The target is an ASCH domain-containing protein from Bacillota.

Target sequence: MKEQQMWREFISAHPEYQNKTYQAWSYGVEPDELARLTIENIKTATASAFEEYALENEALPEEGELNIILDANEEAVCITKTIKVTVIPFIEVSNEHAYKEGEGDRSLHYWRAVHKDFFNQSYTKKGLTFHEHIPVVCEEFEVIYK

Starting antibody Fv, with each chain numbered sequentially: VH: EVQLVQSGAEVKKPGASVKVSCKASGYDFTDRNVYWVRQAPGQGLEWIGEILPEEGTTNFNEKFKSRATLTVDTSTSTAYLELSSLRSEDTAVYYCARMGVDDYWGQGTLVTVSS VL: DIQMTQSPSSLSASVGDRVTITCKASQNIDFAVAWFQQKPGKAPKGLIYSARLLASGVPSRFSGSGSGTDFTLTISSLQPEDFATYYCQQFLSEPWTFGQGTKVEIK

Backbone model:
């Protein structure tokens, strides 16, 4: 189903959200797998680079924001609600956050390796230099509809 | 709440060593670097080094590398700065800190080096 | 080492004034600058991280801007509690170096 249909079903079941807005997007890497992990409550967190929001003049994620997660075919999979947003240096991202991201063996070691590569590529593309003290926007979320 | 509590003031003679402790509470000590910064009387701030407690990995300001030792005891959530071969210009307030977007500092430890 | 040079080294201002402090890096540091406030006898307190990210609990009258080599801390309307010394610090490359400080005094 498309995100607009999922939203209509959701607010019909939960009218308290009828005046809220949402964003719809798919994960940038492995969208079907990460969406599956999200529905299964294995992936309950994500991370992004603060300085990329700053370059694009975009607002940071906020608690209470609603997102519709799309699969690789842009079909709606679930609705998530942002529970917590913290901004911390990359090197200080916790074991707990890495576990909540649900990727690989869920270890901090795996998380750092994958995200170091990911942020380094995205930073280079924008003319920035990755370093281990960049501020990382850590979001926790829960599935509220599927 | 995050707290960093440092050991008390020290008076040392030139050539001695000093060891300053910094006990952390209110967060997972192994997830955060501990920074050491000093401030001589009437002067600005000077970074000494940092330690990541998880691995014990250290980075030093080269100025201090030959005389400074940073250690942690994860069982007590305590970081230590040891500075050897003290001179009068080492007289300063020594701070430990958990740096980042939100920072937390110890109360400072005055080390006085005089003959 | 990356040198951080603050201007001015001191200034006098009145409550309600707009205060601007600049910090220049000796080489490009992207956004890797933090700003700290320090009152006499107290530990420093972080205000701004990565040029413009406001720390929790810091009043919105504080703002940071700049990238590359030129950075600015602005206090839009100075309050009595803002009379302090302000430091910038770079954290792109070791050693993490501080500016020499800017003392903001009552006029």
């Amino acid at each position: 189903m498309k995100e607009q249909q999922m939203w209509r079903e959701f607010i019909s079941a939960h009218p308290e959200y009828q005046n809220k807005t949402y964003q719809a997007w798919s994960y940038g890497v492995e969208p079907d797998e990460l969406a599956r992990l999200t529905i299964e409550n294995i992936k309950t967190a994500t991370a992004s680079a603060f300085e990329e929001y700053a370059l694009e003049n975009e607002a940071l994620p906020e608690e209470g924001e609603l997102n519709i997660i799309l699969d690789a075919n842009e079909e709606a999979v679930c609705i998530t609600k942002t529970i917590k947003v913290t901004v911390i240096p990359f090197i200080e991202v916790s074991n707990e956050h890495a576990y909540k991201e649900g990727e690989g063996d869920r270890s901090l070691h795996y998380w750092r390796a994958v995200h170091k590569d990911f942020f380094n590529q995205s930073y280079t593309k924008k003319g920035l230099t990755f370093h281990e003290h960049i501020p990382v926007v850590c979001e926790e979320f829960e599935v509220i509809y599927k | 709440e995050v707290q960093l509590v440092q050991s008390g003031a020290e008076v040392k003679k030139p050539g001695a060593s000093v060891k300053v402790s910094c006990k952390a509470s209110g967060y997972d000590f192994t997830d955060r670097n501990v920074y050491w910064v000093r401030q001589a009387p009437g002067q600005g701030l000077e970074w000494i080094g940092e330690i990541l407690p998880e691995e014990g990995t250290t980075n030093f300001n080269e100025k201090f590398k030959s005389r400074a030792t940073l250690t942690v005891d994860t069982s007590t959530s305590t970081a230590y700065l040891e500075l050897s071969s003290l001179r009068s210009e080492d007289t300063a307030v020594y701070y430990c800190a958990r740096m980042g977007v939100d920072d937390y500092w110890g109360q400072g430890t005055l080390v006085t080096v005089s003959s | 080492d990356i040198q951080m040079t603050q201007s001015p080294s001191s200034l006098s201002a009145s409550v309600g004034d707009r205060v601007t402090i600049t910090c220049k890096a000796s080489q490009n540091i992207d956004f890797a600058v933090a700003w700290f406030q320090q009152k006499p006898g107290k530990a420093p307190k972080g205000l701004i991280y990565s040029a413009r990210l406001l720390a929790s609990g810091v009043p919105s009258r504080f703002s940071g801007s700049g990238s590359g080599t030129d950075f600015t801390l602005t206090i839009s309307s100075l309050q009595p509690e803002d009379f302090a010394t302000y430091y910038c610090q770079q954290f792109l490359s070791e050693p993490w170096t501080f500016g020499q400080g800017t003392k903001v005094e009552i006029k």

All structures and binding effects described here are computed predictions, not bench measurements.

## Candidate 1: light F31→V

Light F31, in CDR-L1, rests against the target's helical E51 and L55 and its loop residue L128. By the model's reckoning, the F31→V variant is a weaker binder than the running best, which is the starting design. Valine keeps only the E51 contact, although light D30 gains a hydrogen bond to target T129. The small side chain probably cannot reach the two leucines.

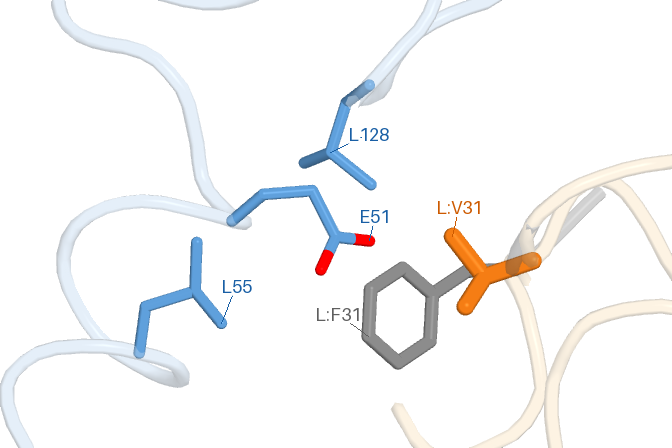
Light F31→V beside target E51, L55 and L128, with the old side chain gray, the new one orange and the target's residues blue. These views use one predicted model apiece and draw its polar contacts as dashes; the text counts only contacts that most of the models share.

## Candidate 2: light Y49→F

Light Y49, a framework residue, lies against target P135 and hydrogen-bonds to the backbone of target H133. The predicted consequence of Y49→F is weakened binding. Phenylalanine still meets P135 but has no hydroxyl to make the hydrogen bond, which is the likely cost in this setting.

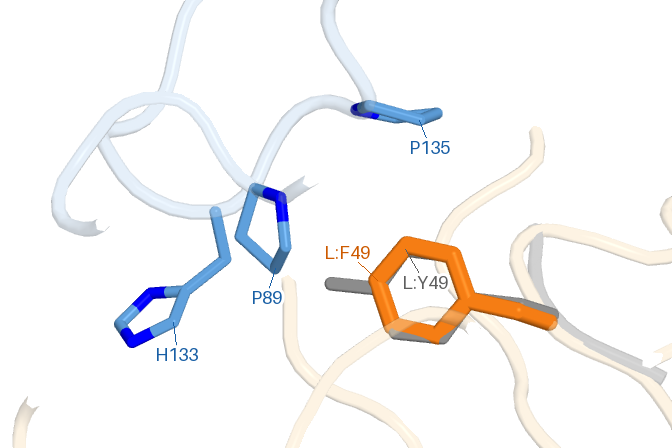
Light Y49→F with target P89, H133 and P135.

## Candidate 3: light F91→G

Light F91, in CDR-L3, contacts two histidines on a target loop, H131 and H133. Carrying F91→G, the binder is expected to attach far less firmly. No reliable bound arrangement emerges, so there are no new contacts to inspect. Glycine removes the ring and loosens the backbone, and either could unsettle CDR-L3. The starting design remains the running best.

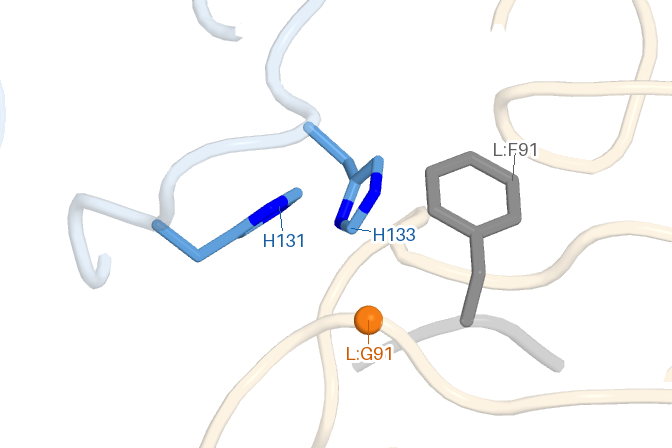
Light F91→G with target H131 and H133.

## Candidate 4: heavy N33→L and light W96→F

Heavy N33, in CDR-H1, only grazes target I91, E92 and H133, while light W96, in CDR-L3, sits against H133. By the model's reckoning, this double variant is a stronger binder than the running best, and both substitutions carry forward.

Heavy L33 now packs against target I91 and E92, and its backbone hydrogen-bonds to E92. Light F96 keeps the H133 contact with a smaller ring. Leucine plausibly suits the nonpolar surface of I91 and the stem of E92, but the two substitutions arrive together, so neither can take the credit.

The surroundings shift too. Heavy Y35 and light Y49 lose their hydrogen bonds to target H133, which now has one with heavy E50. Light F31 trades target L128 for A54 and gains a backbone hydrogen bond to E51, while light D30 comes close to the like charge of E51.

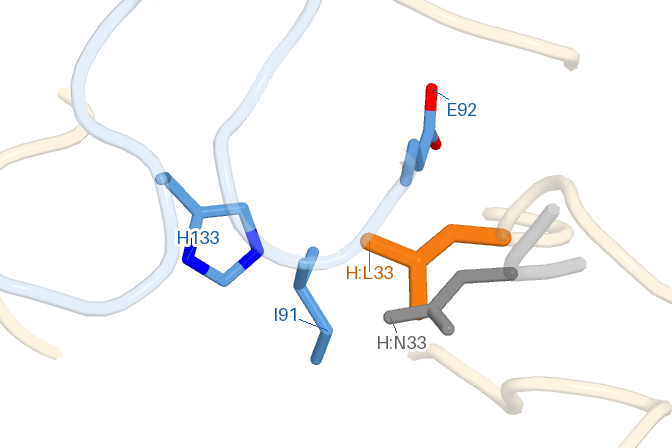
Heavy N33→L with target I91, E92 and H133.

## Candidate 5: light D30→T and light Y49→K

Light D30, in CDR-L1, touches target L128 and hydrogen-bonds to the T129 backbone, close to the negative E51. Light Y49 now simply rests on target P135. The computed consequence of D30→T with Y49→K is greatly weakened binding, and the complex cannot be placed with confidence. Threonine would remove the charge repulsion but might miss the backbone bond, and lysine replaces a ring against proline with a flexible, charged chain. Either could be responsible.

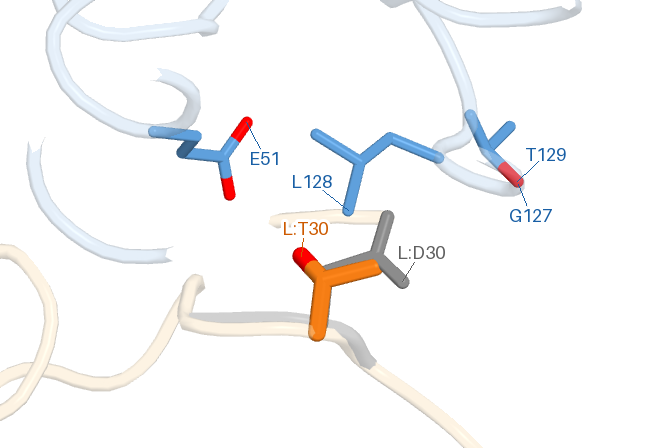
Light D30→T, laid onto the earlier design's pose, with target E51, G127, L128 and T129.

## Candidate 6: heavy L33→K and light L53→F

Heavy L33 sits against target I91 and E92, and light L53, in CDR-L2, meets a hydrophobic patch of target F50, L60 and V87. Carrying L33→K and L53→F, the binder is predicted to attach far less firmly. No dependable pose results. Lysine brings charge to a packing site and phenylalanine may crowd the patch, but this pair alone cannot separate the two effects.

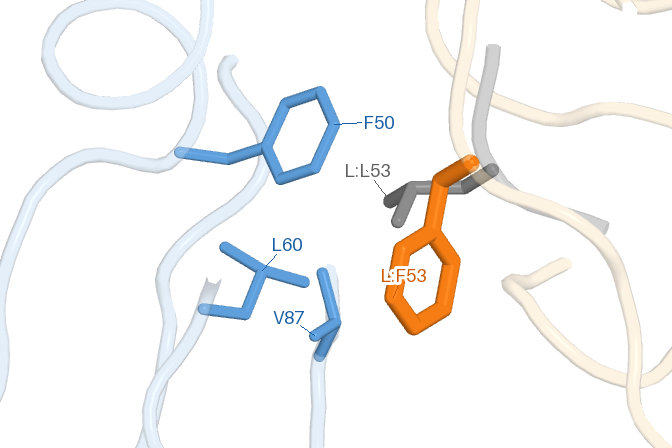
Light L53→F with target F50, L60 and V87.

## Candidate 7: light F31→Y

In the running best, light F31 contacts target E51, A54 and L55, and its backbone hydrogen-bonds to E51. By the model's reckoning, the F31→Y variant is the weaker binder. Tyrosine keeps E51 and A54 and reaches L128, but gives up L55 and the backbone bond. Light D30 also no longer sits near E51, yet that relief does not compensate. Valine and tyrosine both lose L55, which suggests that phenylalanine has the right reach and nonpolar tip for this helix.

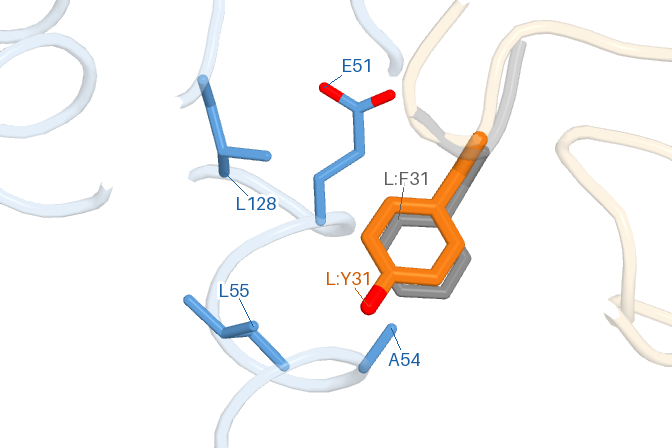
Light F31→Y with target E51, A54, L55 and L128.

## Candidate 8: heavy L33→K

Here heavy L33, with its packing on target I91 and E92 and its backbone bond to E92, is replaced on its own. The predicted consequence of L33→K is greatly weakened binding, without a convincing pose. One might hope for a salt bridge to E92, but heavy R32 already supplies one, and a charge against I91 is probably costly. This substitution is enough to account for candidate 6, leaving the effect of light L53→F unknown.

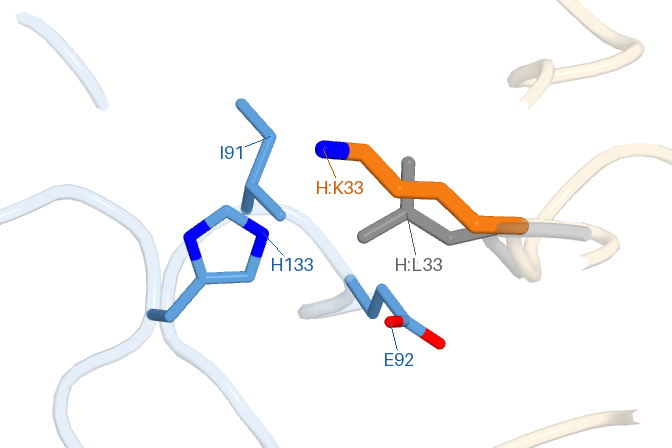
Heavy L33→K with target I91, E92 and H133.

## Candidate 9: light Y49→F and light F96→P

Light Y49 leans on target P135, and light F96 on target H133. Carrying Y49→F and F96→P, the binder is expected to hold the target far less firmly.

Light F49 spreads across target P89, H133 and P135, and light S50, F91 and L92 pick up packing, but light P96 makes no lasting contact. The hydrogen bonds from heavy E50 to target H133 and from the light F31 backbone to target E51 both disappear. Proline may remove support for H133 and distort CDR-L3, although Y49→F was unfavorable in the starting design and may share the blame.

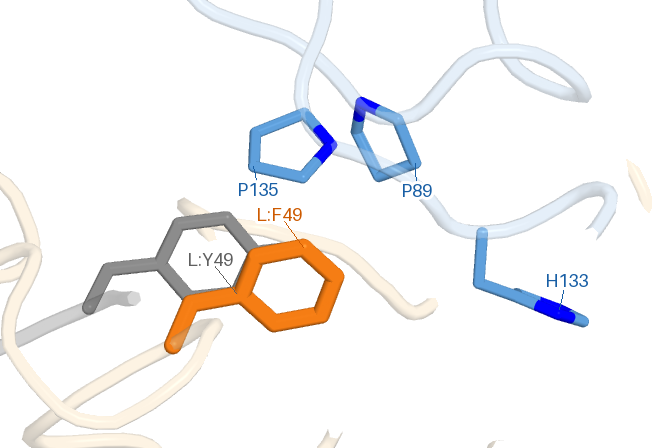
Light Y49→F with target P89, H133 and P135.

## Candidate 10: heavy E50→M

Heavy E50, in CDR-H2, hydrogen-bonds to target H133. By the model's reckoning, the E50→M variant is a much weaker binder than the running best.

Methionine only packs against the histidine. Heavy Y35 and light Y49 recover their hydrogen bonds to H133, but heavy L33 loses its packing on target E92 and light F31 its backbone bond to target E51. The carboxylate seems to be a partner for H133 that the tyrosines cannot replace, perhaps because it helps set the pose of both chains.

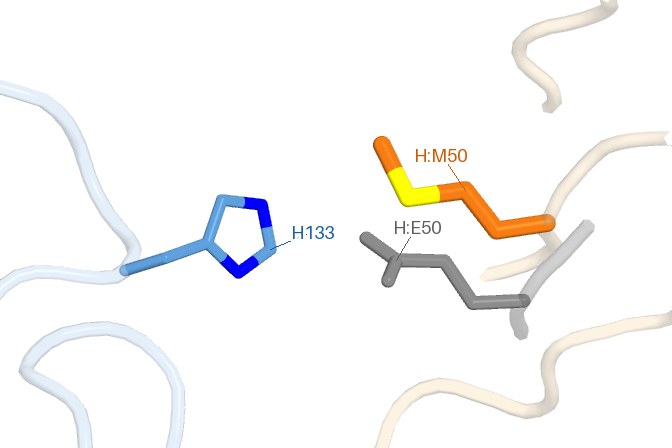
Heavy E50→M with target H133.

## Candidate 11: heavy R32→L and light S50→V

Heavy R32, in CDR-H1, lies along target E92 and forms a salt bridge with it, while light S50, in CDR-L2, touches target F50. The modelled consequence of R32→L with S50→V is greatly weakened binding, and the pose is uncertain. Leucine cannot make the salt bridge, and branched valine may be too bulky for the serine's place. Neither is tested separately.

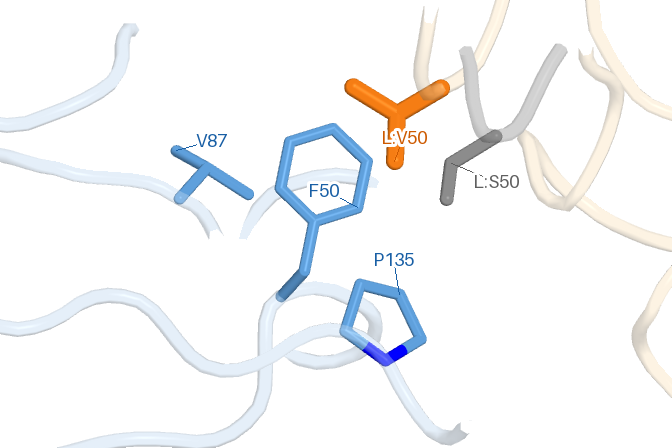
Light S50→V with target F50, V87 and P135.

## Candidate 12: heavy L33→F and light D30→I

Heavy L33 fits against target I91 and E92, and light D30 contacts target L128 and bonds to the T129 backbone. Carrying L33→F and D30→I, the binder is predicted to attach far less firmly. No trustworthy complex forms in the prediction. The ring may be too large for the leucine's site, and isoleucine has no side-chain group for hydrogen bonding. Both D30 replacements come with a second substitution, so the need for aspartate remains unproven.

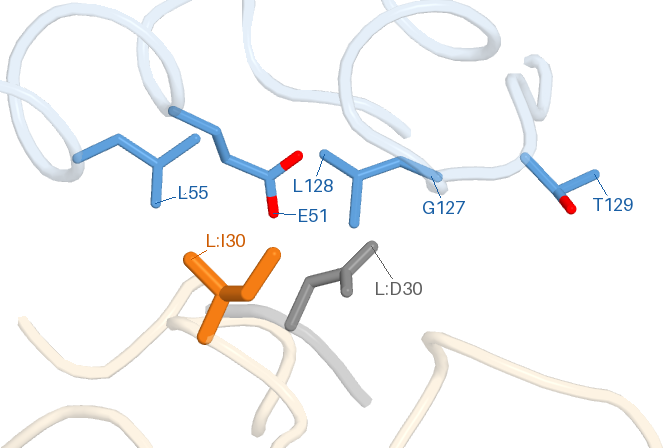
Light D30→I with target E51, L55, G127, L128 and T129.

## Candidate 13: light F91→W

In the running best, light F91 only brushes target H131, H133 and P135. By the model's reckoning, the F91→W variant is a much weaker binder, with no well-defined pose. Such slight contacts do not explain the size of the loss. Since both glycine and tryptophan fare badly here, phenylalanine may fill a space of fixed size that supports the binding loops.

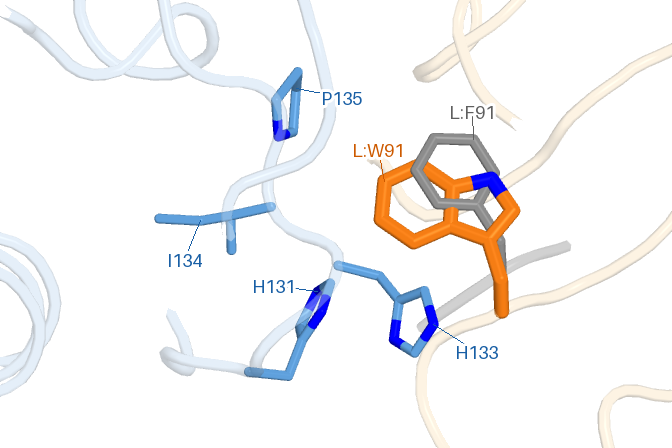
Light F91→W with target H131, H133, I134 and P135.

## Candidate 14: light L92→F

Light L92, in CDR-L3, packs against target H131. The predicted consequence of L92→F is strengthened binding, and this candidate becomes the running best. Phenylalanine keeps H131 and also reaches target T129. The broad ring probably covers more of this loop than leucine can.

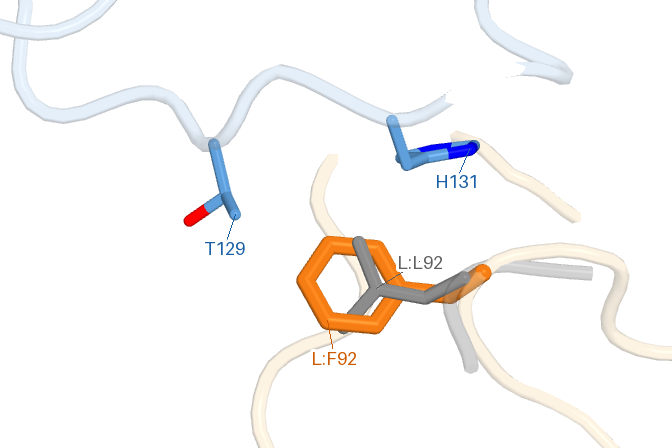
Light L92→F with target T129 and H131.

## What this target wants

The best design overall is candidate 14, which carries heavy N33→L, light W96→F and light L92→F. It has a confidently modelled interface and is predicted to bind far better than the starting design.

Final sequence: VH: EVQLVQSGAEVKKPGASVKVSCKASGYDFTDRLVYWVRQAPGQGLEWIGEILPEEGTTNFNEKFKSRATLTVDTSTSTAYLELSSLRSEDTAVYYCARMGVDDYWGQGTLVTVSS VL: DIQMTQSPSSLSASVGDRVTITCKASQNIDFAVAWFQQKPGKAPKGLIYSARLLASGVPSRFSGSGSGTDFTLTISSLQPEDFATYYCQQFFSEPFTFGQGTKVEIK

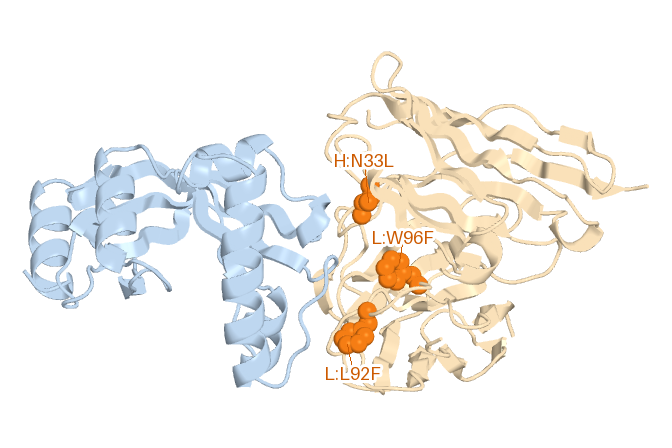
The whole final complex, with the target pale blue, the binder pale orange and the side chains that differ from the start as orange spheres.

Along the target's T129–H133 loop, the predictions favor phenylalanine at light 91 and 92 and a hydrogen-bonding glutamate at heavy 50, with light F96 also against H133. At target I91 and E92, they favor a medium-sized nonpolar residue at heavy 33, beside the salt bridge from heavy R32. On the helix bearing target E51, A54 and L55, they favor phenylalanine at light 31.

Light R52 and L53 cover target F50, heavy V101 meets target V87, and light D30 bonds to the T129 backbone, though none is varied alone. Light Y49 is best left in place on the present evidence.

The predictions argue against lysine at heavy 33, methionine at heavy 50, valine or tyrosine at light 31, and a much smaller or larger residue at light 91. They also give no support to trading an existing hydrogen bond or salt bridge for extra hydrophobic surface at a single position.